Student: The target is a PIN domain-containing protein from Actinomycetes.

Target sequence: MNVLLDTHTFVWLVSTPSKLDADALKVLSRSDTNLWVTAGSAWEIGVKTRLGRLDGDALLSTWSEVVADMSASELAIDSQDAILAARLPWEHRDPFDRVVVAQALRRNLTIATRDARILHAALTPTMKV

Starting minibinder: NLKEEYEEAYDDFGDYAFGLGYTLATKPGIEVDDDADDEPEEILEKYEKVISENEFSSENEKMIKSYFDKMKEYYEKMKEILKKQ

Modelled complex:
């Protein structure tokens, strides 16, 4: 199973896995589950830290080490990701969420999320966490 | 419009709730029993209880209070918007 983590799911997995649904955590923890993390999450964490909404500096400073420790693959945001994100037939305007959905669509990834707007949009396969 | 204002306040509430939860997670042994389906009022009550039941460094206390006060601010904004409907 190929899973793209949204920002909140990524942060909980690396800090407090017990905040995630127990059945979802079992799936995410399997050795045959391939985890993906987007550069969009680093960007979102950086922006929200600068705005004073999250204390994310330590996580950003150790980013590569953290991603490697969870054996996750990283996604850069390319222009095709950005173009699709801008054009999604979706009223939700959050650019970070739109990039996550666009990247999952282009790569046939399932998004692990608890965000109702991603779950309800039915734009990609999702896993509720 | 009022729907967009509510959704913005809800998102801002969620950002500060996430920031608070992450800050609390840096302390071993602290559990927050929040659920993805919890209403904002329920989330506030759960975090208030965790904050009151635990001790933190003075720096962490300031940060925790700041996030929690912001959560309350946007919760009140959501209530104000609902009264206009």
């Amino acid at each position: 199973m190929n899973v793209l983590l949204d920002t909140h799911t990524f942060v909980w997995l690396v800090s407090t896995p017990s905040k995630l649904d127990a059945d979802a955590l079992k799936v995410l923890s399997r050795s045959d589950t391939n985890l993906w993390v987007t550069a969009g999450s680093a960007w979102e964490i950086g922006v929200k830290t600068r705005l004073g909404r999250l204390d994310g500096d330590a996580l950003l400073s150790t980013w590569s080490e953290v991603v490697a420790d969870m054996s996750a693959s990283e996604l850069a945001i390319d222009s095709q990701d950005a173009i699709l994100a801008a054009r999604l037939p979706w009223e939700h305007r959050d650019p970070f969420d739109r990039v996550v959905v666009a990247q999952a669509l282009r790569r046939n990834l399932t998004i692990a999320t608890r965000d109702a707007r991603i779950l309800h949009a039915a734009l990609t396969p999702t896993m509720k966490v | 419009n009022l729907k967009e204002e509510y959704e913005e306040a809800y998102d801002d509430f969620g950002d500060y709730a996430f920031g608070l939860g992450y800050t609390l997670a840096t302390k071993p042994g602290i559990e927050v029993d929040d659920d993805a389906d919890d209403e904002p009022e329920e989330i506030l009550e759960k975090y208030e209880k965790v904050i009151s039941e635990n001790e933190f460094s003075s720096e962490n206390e300031k940060m925790i209070k700041s996030y929690f006060d912001k959560m309350k601010e946007y919760y009140e904004k959501m209530k104000e918007i609902l009264k206009k409907q």

All structures and binding effects here are computed predictions rather than laboratory measurements.

In the first step, should I expect D37A to boost binding? The binder's loop residue D37 forms a salt bridge with target K128.

Tutor: No, expect no change. Alanine loses that contact, so the bridge seems dispensable. The starting design remains our reference.

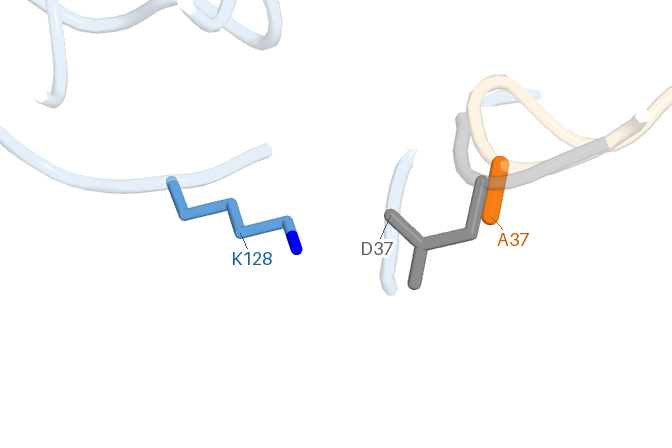
D37A near target K128, with the old side chain gray, the new one orange and target residues blue. Here and below, any dashes link polar atoms that lie close in one sampled model; the text follows the consensus of the predictions, so the two can differ.

Student: Loop residue D34 pairs with target K19. With D34K, would the binder hold on more firmly?

Tutor: No, about as firmly, by prediction. Lysine gives up the salt bridge but rests against target R114, perhaps compensating. We keep D34.

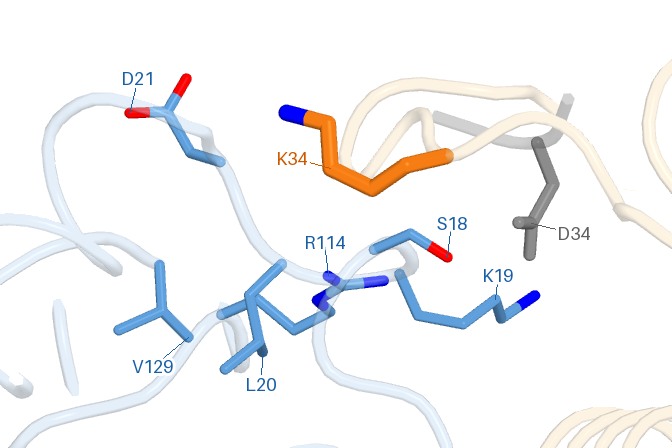
D34K with nearby target residues, including K19 and R114.

Student: G21, in helix 1, only grazes target W12. Is G21D a gain-of-affinity substitution?

Tutor: Yes, predicted affinity improves. Aspartate hydrogen-bonds to W12 and lies against target K19, forming a salt bridge. Its carboxylate probably serves two partners that glycine could not engage. This becomes the reference.

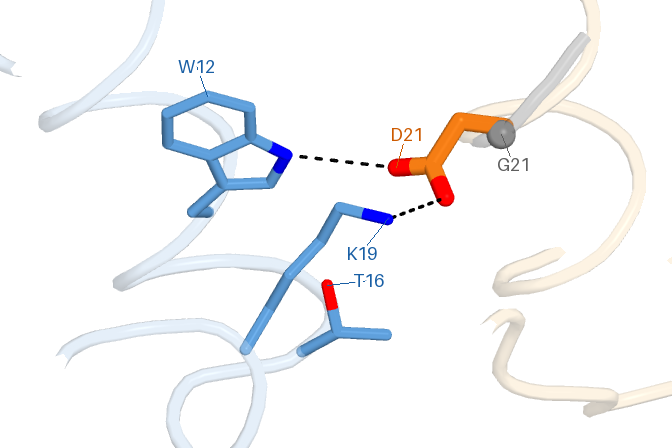
G21D with target W12, T16 and K19.

Student: Y16, also in helix 1, leans on target R53. Is binding enhanced by Y16F?

Tutor: No, modelled binding is essentially unaltered. Phenylalanine still meets R53, suggesting the hydroxyl is unnecessary, and binder Y22 picks up target D55. The reference stands.

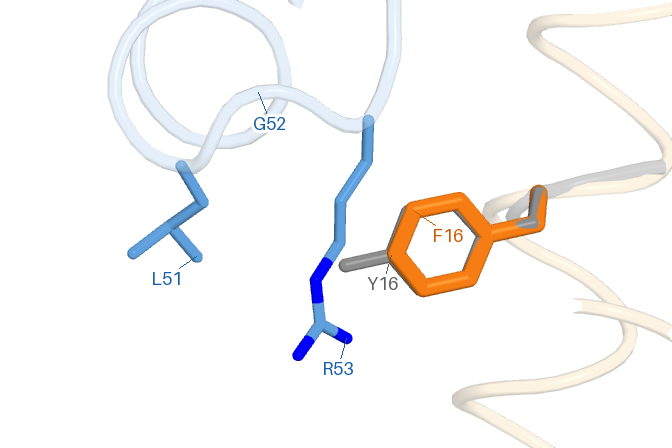
Y16F with target L51, G52 and R53.

Student: In this reference, D37 hardly reaches target K128. Should I expect a boost from D37E?

Tutor: No, expect no change. The longer glutamate makes the salt bridge, but exposed charge pairs often earn little because water competes for them. D37 stays.

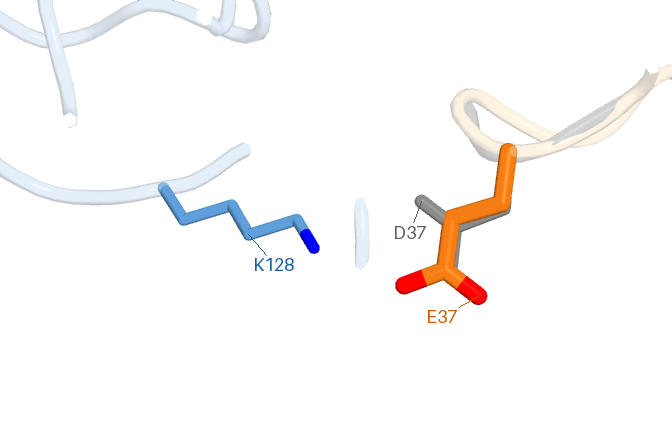
D37E with target K128.

Student: D69, in helix 3, has no lasting target contact. Would D69N give a firmer hold?

Tutor: Yes, a firmer hold is predicted, and D69N joins the reference. Asparagine makes no lasting contact either, so the contacts don't explain the gain.

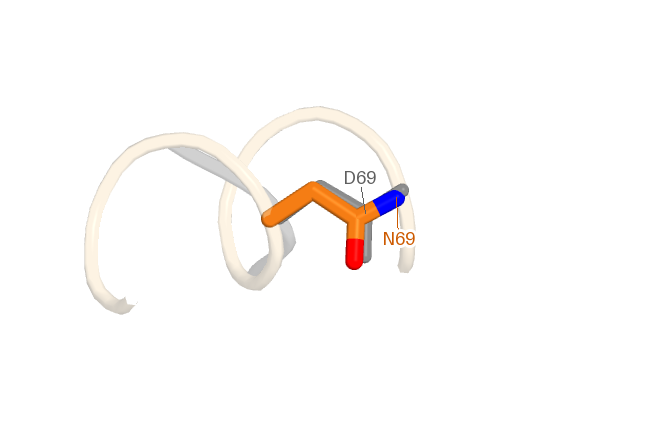
D69N, with no target residue close enough to draw.

Student: Does Y16F/A25V gain affinity? Y16 rests on target R53, and A25, in helix 1, on target T16.

Tutor: Yes, computed affinity improves, and both are carried forward. F16 keeps R53, while V25 touches target S15 as well as T16. Since Y16F was neutral earlier, valine filling more space is a plausible cause, though this step doesn't isolate it.

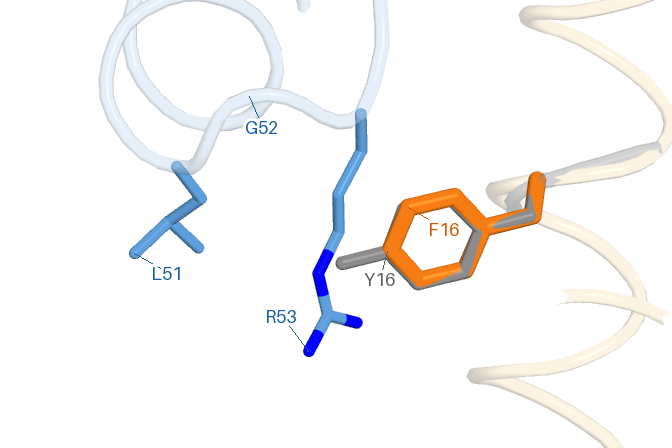
Y16F with target L51, G52 and R53.

Student: Y22, in helix 1, sits against target V11, S15 and L54, while D34 now bridges to target K19 and R114. Is binding enhanced by Y22D/D34E?

Tutor: No, predicted binding is greatly diminished, so neither is kept. D22 retains only L54, and E34 only K19. Binder V25 also loses target S15, and binder Y67 loses L54. Replacing a ring with a charge on a largely hydrophobic patch is probably costly, but either substitution could contribute.

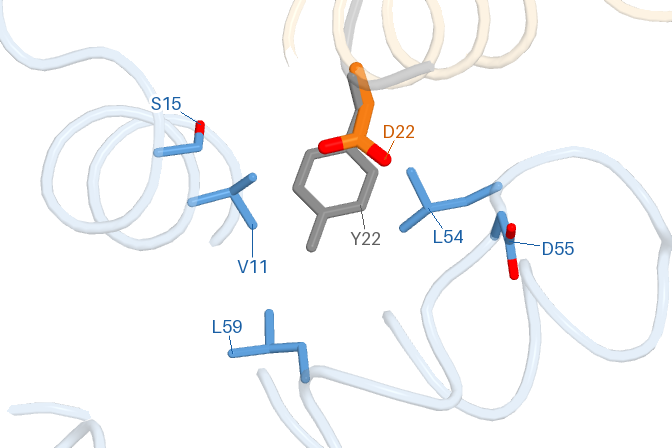
Y22D with target V11, S15, L54, D55 and L59.

Student: D21 hydrogen-bonds to target W12 and pairs with target K19; E61, in helix 3, has no stable contact. Should I expect D21S/E61L to boost binding?

Tutor: No, expect no change, and the reference stays. Serine touches W12 and hydrogen-bonds to K19, while L61 stays clear. Binder Y47 loses K19, but new contacts from binder Y22 to W12 and binder E31 to target S18 and K19 may compensate.

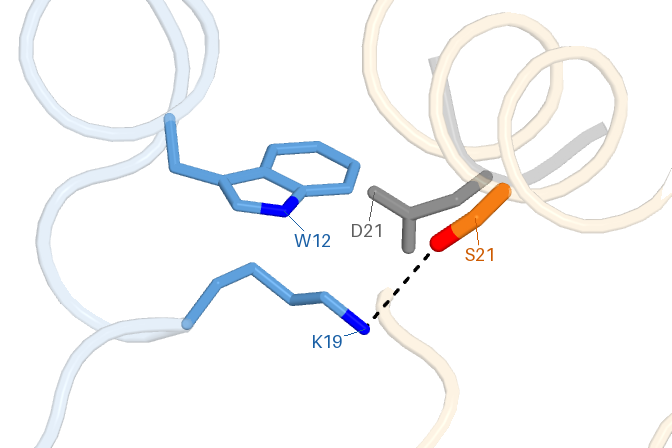
D21S with target W12 and K19.

Student: Would E5Q/D21S hold more firmly? E5, in helix 1, has no persistent contact, and D21 engages target W12 and K19.

Tutor: No, less firmly in the prediction, so both are dropped. Q5 stays clear, and S21 again trades the salt bridge for a hydrogen bond. The contacts rearrange much as before, but binder Y22 also loses target S15. The missing charge may matter, though E5Q could share responsibility.

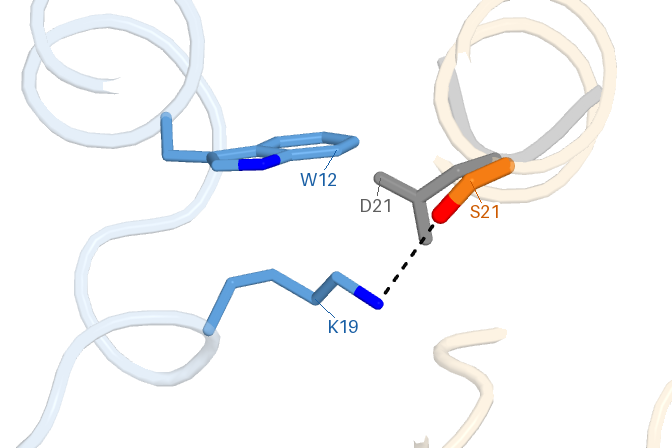
D21S with target W12 and K19.

Student: Is D21S/V25A a gain-of-affinity pair? It alters D21, which meets target W12 and K19, and V25, which covers target S15 and T16.

Tutor: No, it sharply reduces predicted affinity, and the reference stays. Both smaller side chains merely brush those partners. Binder K27 loses its salt bridge to target D55, and binder V32 its backbone hydrogen bond to K19. Shrinking two neighbors probably loosens the whole region.

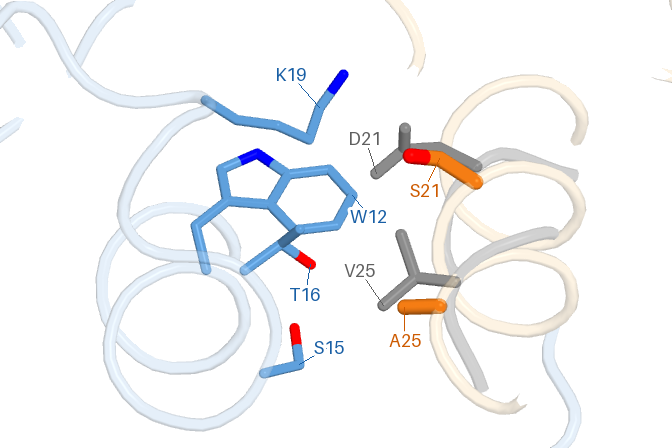
D21S/V25A with target W12, S15, T16 and K19.

Student: Is binding enhanced by D21S alone, replacing the aspartate at target W12 and K19?

Tutor: No, modelled binding is diminished, so D21 stays. Serine touches W12 and hydrogen-bonds to K19, but the salt bridge goes, as does binder Y47's bond to K19. That suggests the carboxylate helps, although the contacts don't clearly explain why D21S/E61L escaped the penalty. The steeper fall with V25A added supports valine at 25.

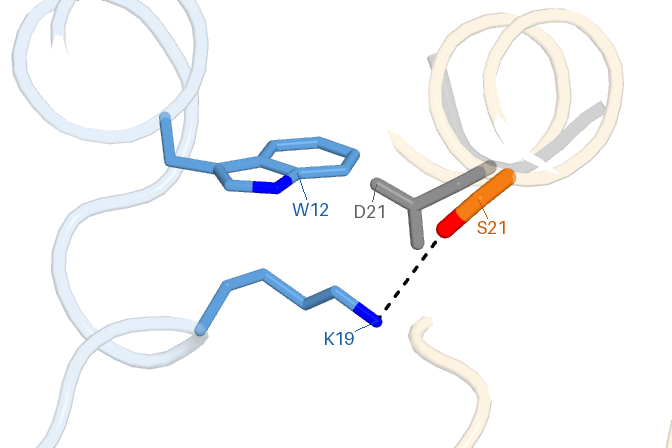
D21S with target W12 and K19.

Student: Loop residue E31 touches target T16 and hydrogen-bonds to target S18. Y67, in helix 3, lies against target R53 and L54 and hydrogen-bonds to the backbone of target L54 and D55. Should I expect a boost from E31K/Y67P?

Tutor: No, expect a large decline; neither is kept. K31 loses its contacts, P67 only skims target G52 and R53, and the binder shifts position. Salt bridges from binder E4 to target R93 and binder D12 to R53 disappear. Proline cannot donate those hydrogen bonds and may distort the helix, but the charge reversal could also hurt.

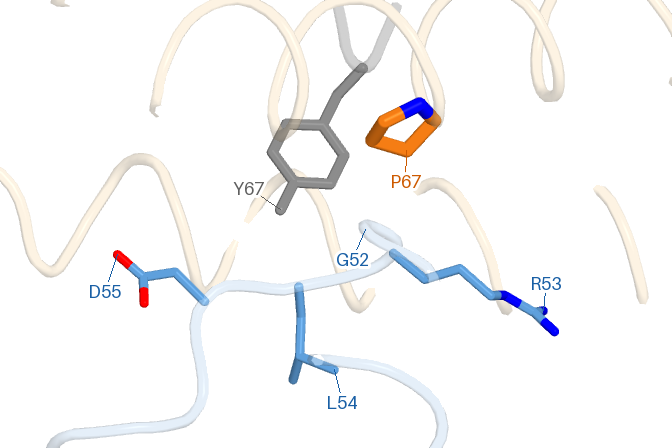
Y67P with target G52, R53, L54 and D55.

Student: S66, in helix 3, makes no sustained target contact. Would S66N tighten the hold?

Tutor: No, the computed hold is about as firm as before. Asparagine also finds no partner, which probably explains it. S66 stays.

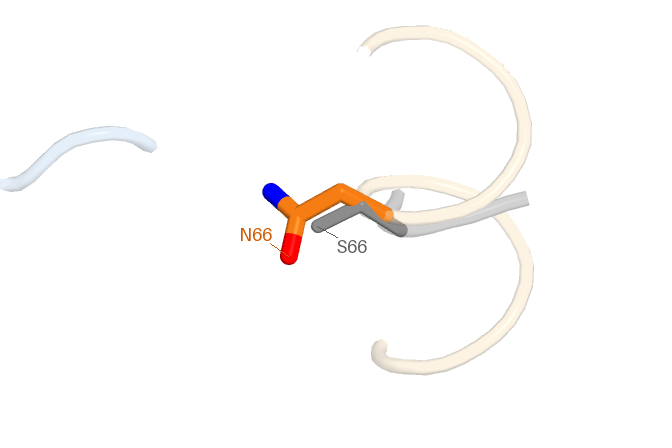
S66N, with no target residue near enough to show.

Student: E61 likewise has no stable partner. Is E61L alone a gain-of-affinity substitution?

Tutor: No, predicted affinity is unchanged. Leucine doesn't engage the target either, so its hydrophobicity apparently adds nothing. We keep E61.

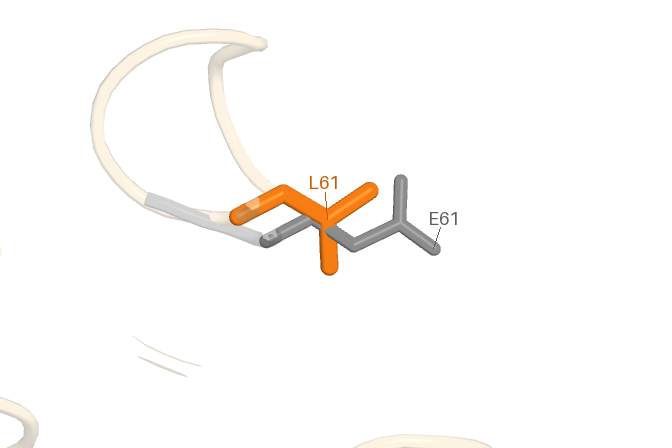
E61L, with no target residue in drawing range.

Student: Binder E55 lies in a loop, without lasting target contact. Is binding enhanced by E55S?

Tutor: No, it is predicted to be essentially unaltered. Serine also stays clear, so this charge seems unimportant. The reference stands.

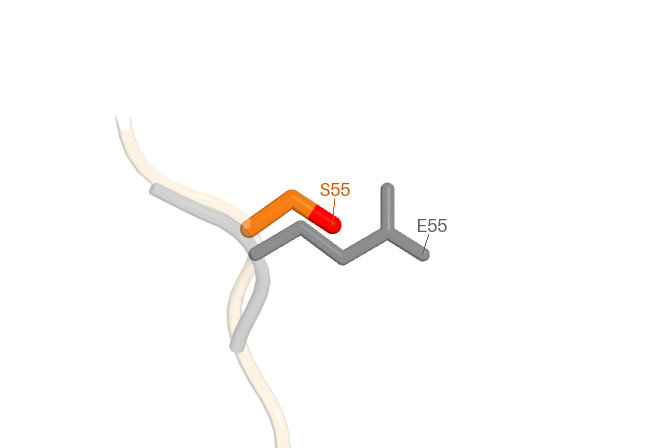
E55S, with no target residue close enough to appear.

Student: D21 engages target W12 and K19, and D34 bridges to target K19 and R114. Should I expect D21K/D34H to boost binding?

Tutor: No, expect a steep decline. K21 touches W12 and K19 but brings positive charge near R114, while H34 loses its contacts. Removing both acids from a basic patch and adding repulsion probably explains it. D34K was tolerated in the starting design, which points toward D21K without isolating it. Neither is kept.

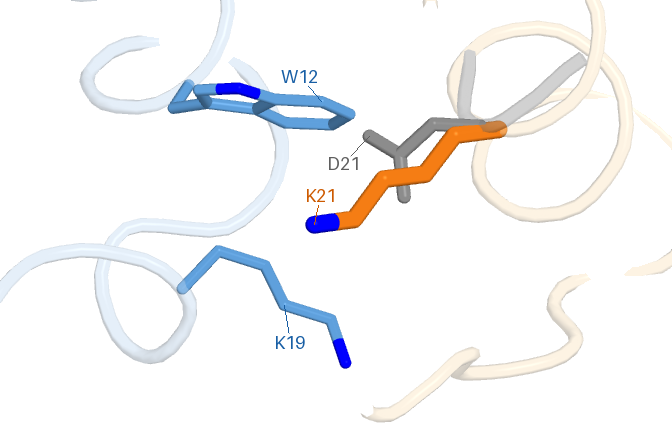
D21K with target W12 and K19.

Student: Which design is best overall?

Tutor: The reference carrying Y16F/G21D/A25V/D69N. It is predicted to bind far better than the start, with a confidently modelled interface.

Final sequence: NLKEEYEEAYDDFGDFAFGLDYTLVTKPGIEVDDDADDEPEEILEKYEKVISENEFSSENEKMIKSYFNKMKEYYEKMKEILKKQ

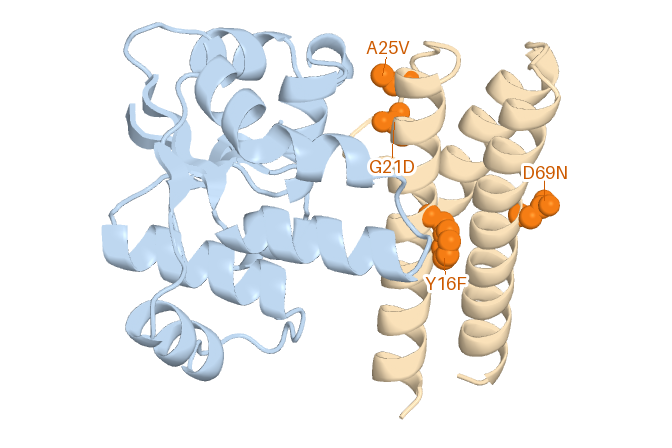
The final complex, with the target pale blue, the binder pale orange and side chains that differ from the start as orange spheres.

Student: What does this target want from a binder?

Tutor: The predictions favor a hydrophobic center bordered by acids, mostly on helix 1. Binder F18 and Y22 cover target H8, V11, W12, S15 and L54, with V25 against target S15 and T16. Either tested aromatic at binder position 16 suits target R53, and binder Y67 reaches the target backbone at L54 and D55.

Around these, the predictions favor aspartate at 21 for target W12 and K19. Binder E4, D11, D12 and D15 pair with target R93, R117, R53 and K48, although those four, like F18, are never varied. Position 37 is tolerant, as are the swaps tried alone at 34, 55, 61 and 66. N69 is favored for reasons the contacts don't reveal.

The predictions argue against shrinking 21 and 25 together. Judging from paired substitutions, they also disfavor lysine at 21 or 31, aspartate at 22 and proline at 67.